Researcher: A helix glutamate, cradled by the nanobody's CDR2 loop, marks this site on the monooxygenase component MmoB/DmpM from Bacillales.

The target is: MANERVKLVGPVVRDPELAEALVAAIEADNPGVEVFVDDRGGYIRIHTPQRCRITRKSLQEALGRPITLSRIEPELVSFAGRIRYIGDDEVLFYLERED

The starting nanobody is: QVQLVESGGGLVQAGGSLRLSCAVSGRSLSAFILGWFRQAPGKEREFVAGIYRRVTSAYVADSAKGRFTISRDNAKNSVYLQMDSLKPEDTALYYCAAPSKIVSLRSIREENVDYWGQGTQVTVSS

Structure prediction before any mutation:
């Protein structure tokens, strides 16, 4: 009966520093949303239900240095959902049929 | 072998302040996310505050927000909990805690913790 699952979206990375920064940024950019972290030792999945927003501002603050989102892109091993970049200011993970 | 040793607890009047310390030995502080849990008599252990080790972000539970501040000192391999405006309901045994995996500090639970200190007692009198 209550087996409806909310689909999870978001990045998968190997680098622990980036993973921790992504957790902090996702917490800041998705207020009131539960953040699921699955640390498999070799890679870290960081997912939220339906929509996961990451801003350059929040990620820079978490890392403590300036970054561009294009420099983060090669560090993504994979991701769940679809991905869209909004300039170099924001990346959004979202469900494939919710556009 | 990893050890977490708390200090700084004691008896304090309501409105007062205490600073708790958690010294980490056996490994570098950079290997761990670090946080504080507390347990009042007859209650379950609850999260108080935590700090990510590789990045500057920290999180403080709603019950302590605005009153408690968490910080780290890599040179002393230590984490601190500054507790201001203390209330009688802050009376508890305070534990330093370290998960070994990356977790969300907003949703951390005691099941995520791999290393615990022995605890330091904080008693706040009215």
């Amino acid at each position: 009966m209550a087996n409806e699952r909310v689909k999870l979206v978001g990045p998968v990375v190997r680098d622990p520093e980036l993973a921790e920064a992504l957790v902090a940024a996702i917490e800041a950019d998705n207020p009131g949303v539960e953040v699921f972290v699955d640390d498999r030792g070799g890679y870290i999945r960081i997912h939220t239900p339906q929509r996961c927003r990451i801003t350059r501002k929040s990620l820079q603050e978490a890392l403590g240095r300036p970054i561009t989102l294009s420099r983060i892109e090669p560090e993504l091993v994979s991701f769940a959902g679809r991905i869209r970049y909004i300039g170099d200011d924001e990346v959004l993970f979202y469900l494939e049929r919710e556009d | 072998q990893v050890q977490l040793v708390e200090s700084g607890g004691g008896l304090v009047q309501a409105g007062g302040s205490l600073r708790l310390s958690c010294a980490v030995s056996g490994r570098s502080l950079s290997a761990f996310i670090l946080g504080w849990f507390r347990q009042a008599p007859g209650k379950e252990r609850e999260f108080v505050a935590g700090i990510y080790r590789r990045v500057t972000s920290a999180y403080v539970a709603d019950s302590a927000k605005g009153r408690f501040t968490i910080s780290r000192d890599n040179a002393k391999n230590s984490v601190y909990l500054q507790m201001d405006s203390l209330k009688p309901e802050d009376t508890a045994l305070y534990y330093c805690a370290a998960p070994s995996k990356i977790v969300s500090l907003r949703s951390i639970r005691e099941e995520n913790v791999d290393y615990w200190g022995q605890g330091t007692q904080v008693t706040v009198s009215s």

How do they meet?

Modeller: All structures and binding outcomes here are computed, not measured. Numbering runs sequentially along each chain, without an antibody scheme. That glutamate is target E20, contacted by binder Y52, R53, R54 and V55. Y52 also hydrogen-bonds to target E27, as do S104 and R106 in CDR3. Elsewhere in CDR3, K101 lies against target D39, while I102 covers strand residues V37 and I44.

Researcher: With that as the baseline, what does Y52W+S104A+L105V do?

Modeller: Predicted affinity falls sharply, and no reliable pose emerges. Y52 and S104 both lose hydroxyls suited to bonding with target E27, a plausible cause.

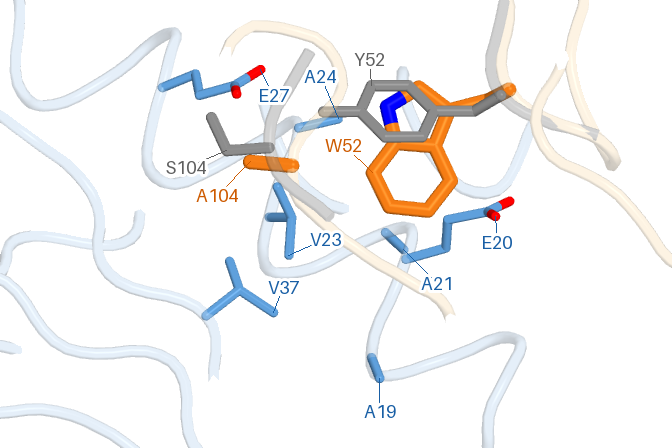
Y52W+S104A superimposed near target E20, V23 and E27, with old side chains gray, new ones orange and target residues blue. These views use one predicted model apiece and draw its polar contacts as dashes; the text goes by what most predictions agree on, which may be fewer bonds.

Researcher: And V55N+S57T+R106Y?

Modeller: The model finds binding far less likely and cannot place this variant. Valine's contact with target E20 and A21 may suit polar asparagine poorly, and tyrosine removes a positive charge beside E27.

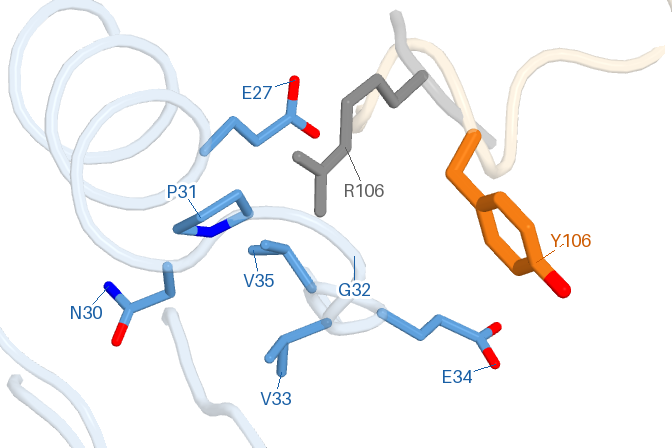
R106Y beside target E27 and V35.

Researcher: What about Y52S+K101E+R106K?

Modeller: Predicted affinity drops steeply, leaving the pose uncertain. Serine lacks the ring that rests on target E20 and V23, while the new glutamate could repel D39.

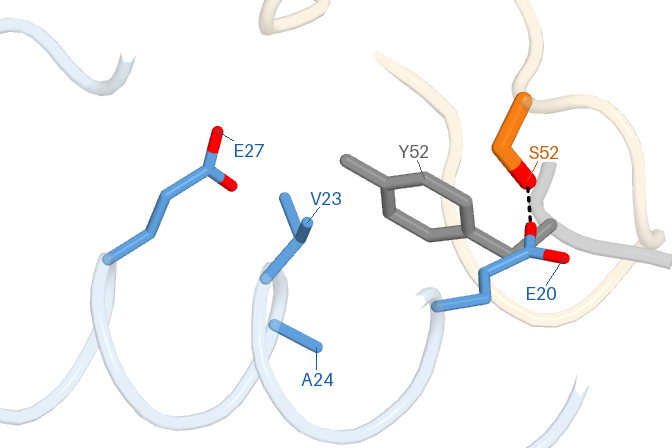
Y52S with target E20, V23 and E27.

Researcher: How does R54I+T56M+S107I fare?

Modeller: It is much less likely to bind, by the model, with no dependable placement. R54 lies along target P16, E17 and E20, an acidic patch that probably suits arginine better than isoleucine. The other replaced residues only graze the target.

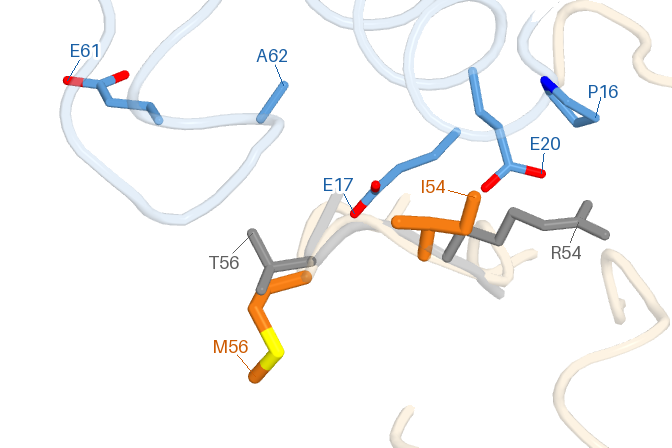
R54I+T56M overlaid near target E17, E20 and E61.

Researcher: What happens with K101Y+I102N+L105A, all in CDR3?

Modeller: Predicted affinity falls. Y101 loses target D39, and N102 keeps V37 but gives up I44 and the backbone hydrogen bond to D39. Binder A105 gains a backbone bond to E27, and binder F32 reaches E20, V23 and V37, apparently without compensating.

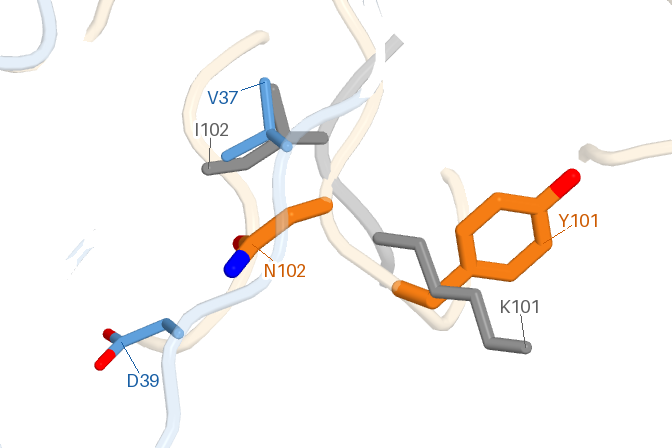
K101Y+I102N superimposed at target V37 and D39.

Researcher: And Y52K+V103W+L105F?

Modeller: Modelled binding becomes far less likely, and the pose is unresolved. Y52's aromatic packing is removed, and tryptophan may crowd target V23 and V37, which V103 only brushes.

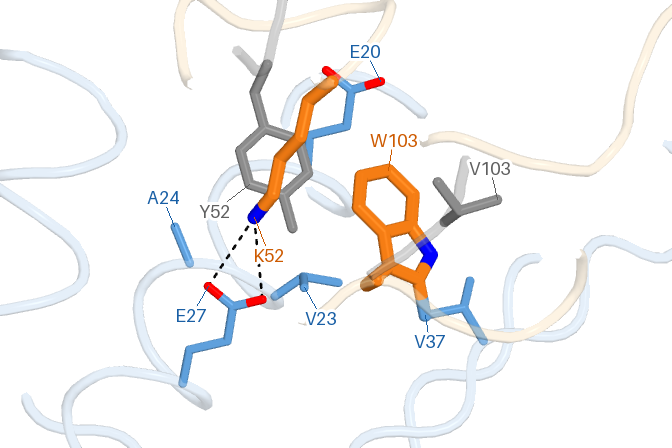
Y52K+V103W near target V23, E27 and V37.

Researcher: What of Y52F+R54V+S107Y?

Modeller: There is a large fall in predicted affinity, with no trustworthy pose. Phenylalanine keeps the ring but cannot hydrogen-bond to target E27 through its side chain; valine removes the charge near E17 and E20. Either could matter.

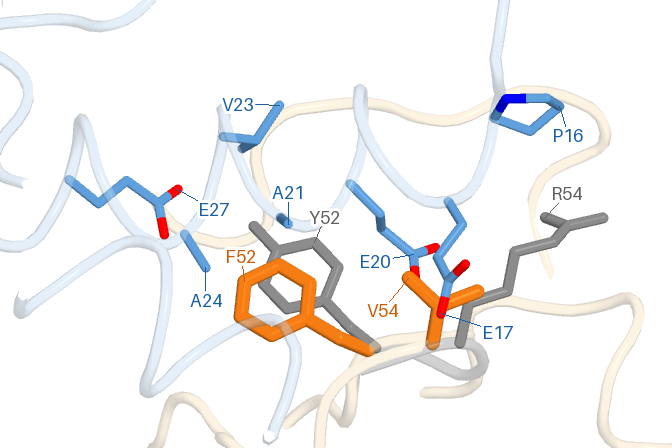
Y52F+R54V overlaid near target E17, E20 and E27.

Researcher: How about Y52I+I102R+R106H?

Modeller: By the model, this variant is far less likely to bind and has no settled position. Arginine may fit poorly against hydrophobic target V37 and I44, while the other substitutions replace partners of E27.

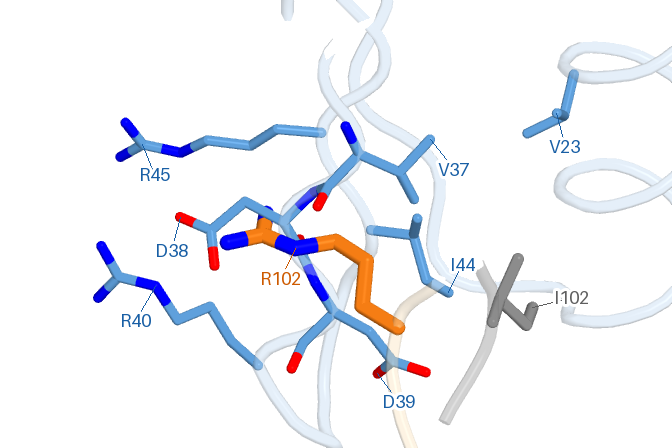
I102R superimposed near target V37, D39 and I44.

Researcher: What does R53K+K101M+R106T give?

Modeller: Lower predicted affinity. K53 loses the backbone bond to target E20, and M101 leaves D39. Small, polar T106 hydrogen-bonds to target E27 and the V35 backbone, but carrying less positive charge against an acidic surface may outweigh that.

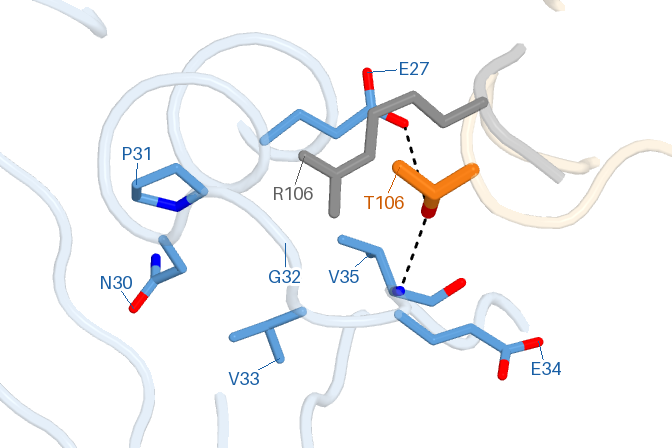
R106T with target E27 and V35.

Researcher: And S57D+R106K+S107V?

Modeller: Expected affinity falls a long way, with no clear pose. Lysine keeps the charge but may not reproduce arginine's bond to the backbone of target E27, and aspartate brings negative charge toward an already acidic site.

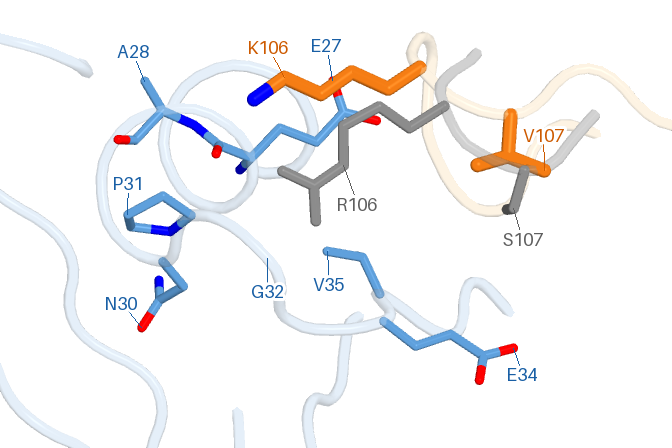
R106K+S107V overlaid beside target E27 and V35.

Researcher: What follows from R53W+S57L+V103L?

Modeller: Binding is less likely in the model, and placement is doubtful. R53 bonds to target E20 through its backbone, which tryptophan could also do, and the other positions make only glancing contact, so the contacts leave this unexplained.

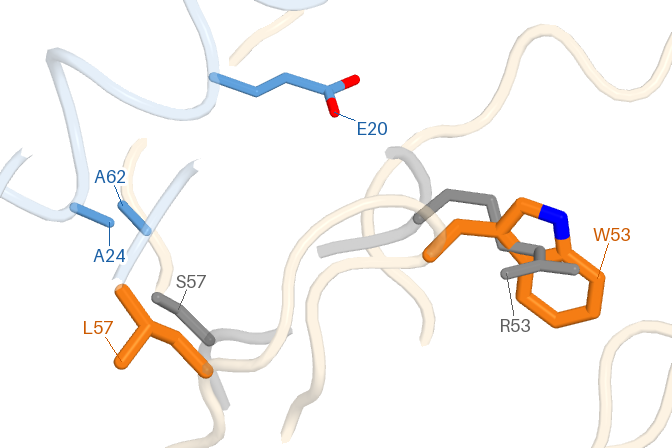
R53W+S57L near target E20, A24 and A62.

Researcher: And T56I+S57D+R106Q?

Modeller: Predicted affinity plunges, without a credible pose. Aspartate again goes near the nonpolar target A24 and A62, and glutamine removes the charge beside E27. Both plausibly hurt.

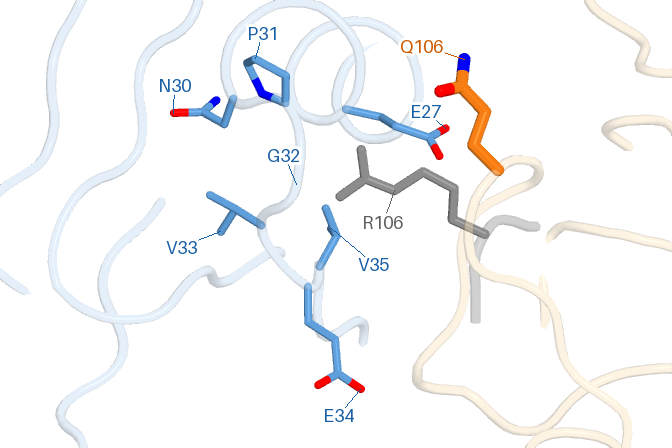
R106Q beside target E27 and V35.

Researcher: What about L29S+F32Y+S57I, which reaches into CDR1?

Modeller: Predicted affinity rises, and this variant becomes the baseline. Y32 rests on target E20 and V23, where F32 had no lasting contact. I57 meets target A28, whereas serine only skimmed A24 and A62; S29 stays off the interface. The nanobody shifts, taking R54 from target P16 toward E61 and breaking R53's bond to E20. Added packing may explain the gain, though no substitution is isolated.

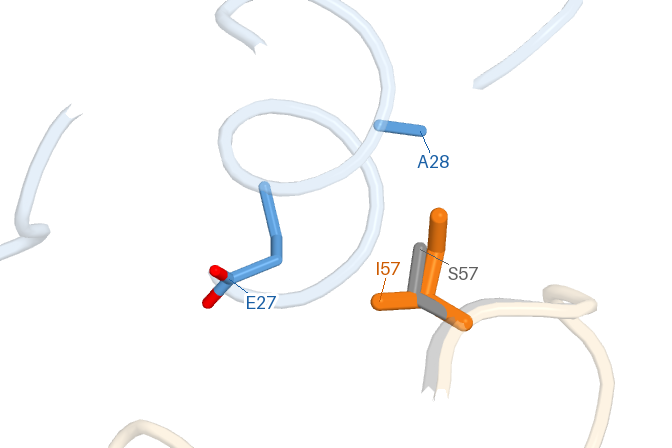
S57I superimposed near target E27 and A28.

Researcher: From there, how does Y32F+I57A+I102V do?

Modeller: Computed affinity falls. F32 trades target E20 and V23 for P16, and A57 loses A28. V102 makes a backbone bond to target D39, but in the shifted pose binder Y52 lets go of E27. Trimming these side chains may sacrifice too much packing.

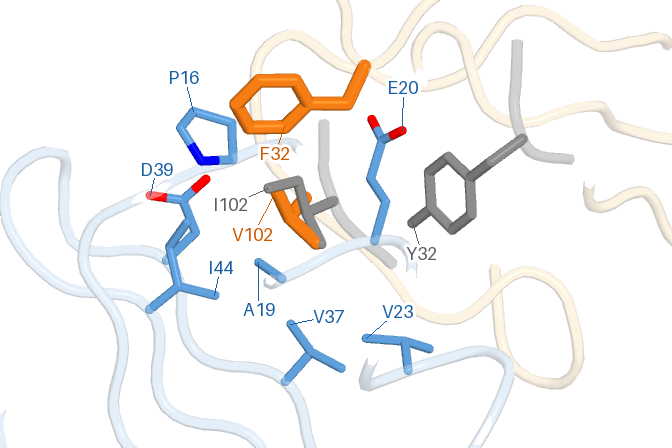
Y32F+I102V with target P16, E20, V23 and D39.

Researcher: And R54T+V55L+I102T?

Modeller: The model makes binding far less likely, with no firm pose. Threonine probably cannot match R54's reach to the backbone of target A62, and at 102 it puts a hydroxyl among nonpolar target A19, V37 and I44.

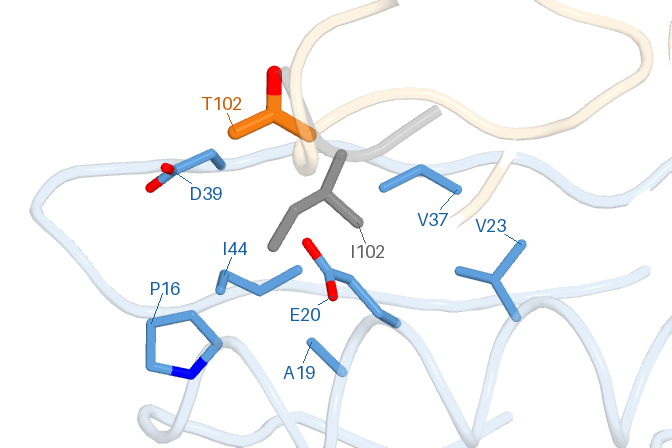
I102T overlaid near target A19, V37 and I44.

Researcher: What does S100N+I102P+V103G do?

Modeller: It lowers predicted affinity greatly and leaves the pose undetermined. S100 and V103 contribute little contact, but proline beside flexible glycine could reshape the loop that holds I102 against the target.

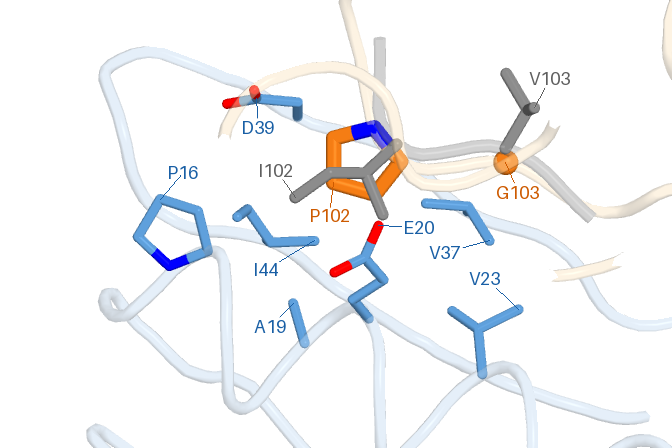
I102P+V103G near target V23, V37 and I44.

Researcher: How about Y52K+R54Q+I102L?

Modeller: This variant is much less likely to bind, by the model, and lacks a convincing pose. It replaces Y52's ring at target V23, A24 and E27, and R54's charge near E61. Leucine stays hydrophobic, but its own effect cannot be separated.

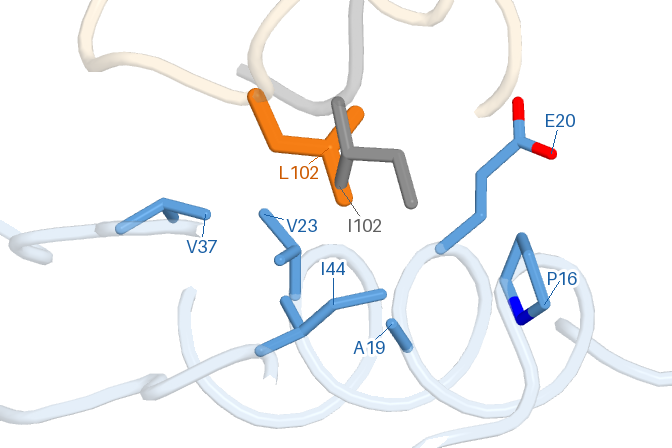
I102L with target A19, V37 and I44.

Researcher: And V55I+T56N+I102V?

Modeller: Predicted affinity rises, so these substitutions carry forward. The larger I55 touches target E20, A21 and A62, where valine met A24, E61 and A62; N56 remains peripheral. V102 leaves target V37 but adds packing and a backbone bond at D39. As the pose shifts, R54 returns to target P16 and E17, while Y32 and Y52 shed some packing. I102V also appears in a losing variant, so its context seems to matter.

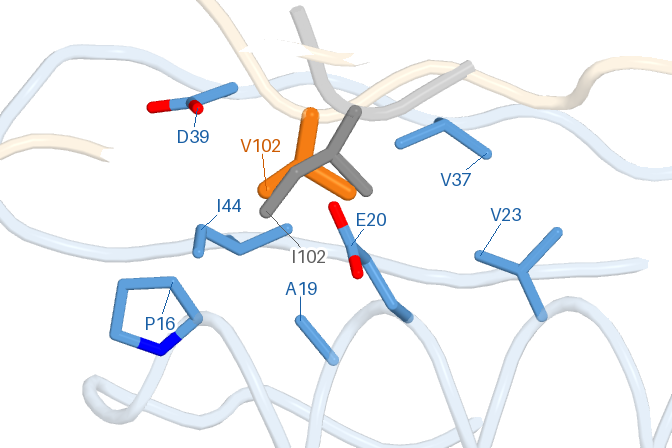
I102V among target P16, A19, D39 and I44.

Researcher: Which design is best overall?

Modeller: The one carrying L29S+F32Y+V55I+T56N+S57I+I102V, with predicted affinity far above the start and a confidently modelled interface: QVQLVESGGGLVQAGGSLRLSCAVSGRSSSAYILGWFRQAPGKEREFVAGIYRRINIAYVADSAKGRFTISRDNAKNSVYLQMDSLKPEDTALYYCAAPSKVVSLRSIREENVDYWGQGTQVTVSS

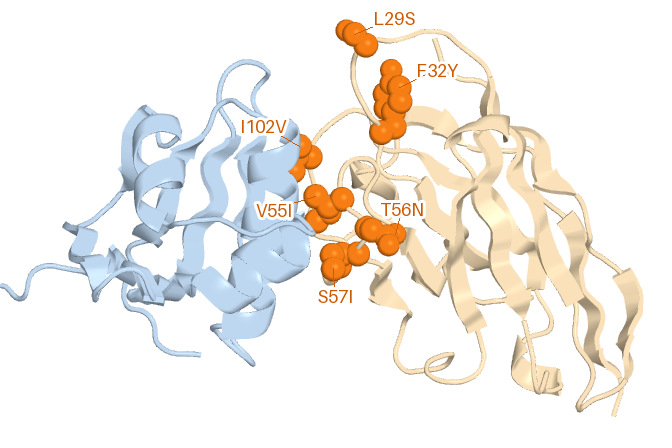
The final complex, with the target pale blue, the binder pale orange and side chains differing from the start as orange spheres.

Researcher: What does this target want from a binder?

Modeller: The predictions favor positive charges around compact hydrophobic contacts. Binder R54 and R106 form salt bridges with target E20 and E27 respectively, and K101 lies against D39. Tyrosine at binder position 52 rests on E20, and serine at 104 hydrogen-bonds to E27. Isoleucines at 55 and 57 cover target A21, A24 and A62, while a branched nonpolar residue at 102 fits against A19 and I44, its backbone bonding to D39.

They disfavor variants that replace Y52, strip those positive charges, put aspartate at 57, or put a polar residue or proline at 102. Because substitutions always come in groups, each of these preferences remains an inference.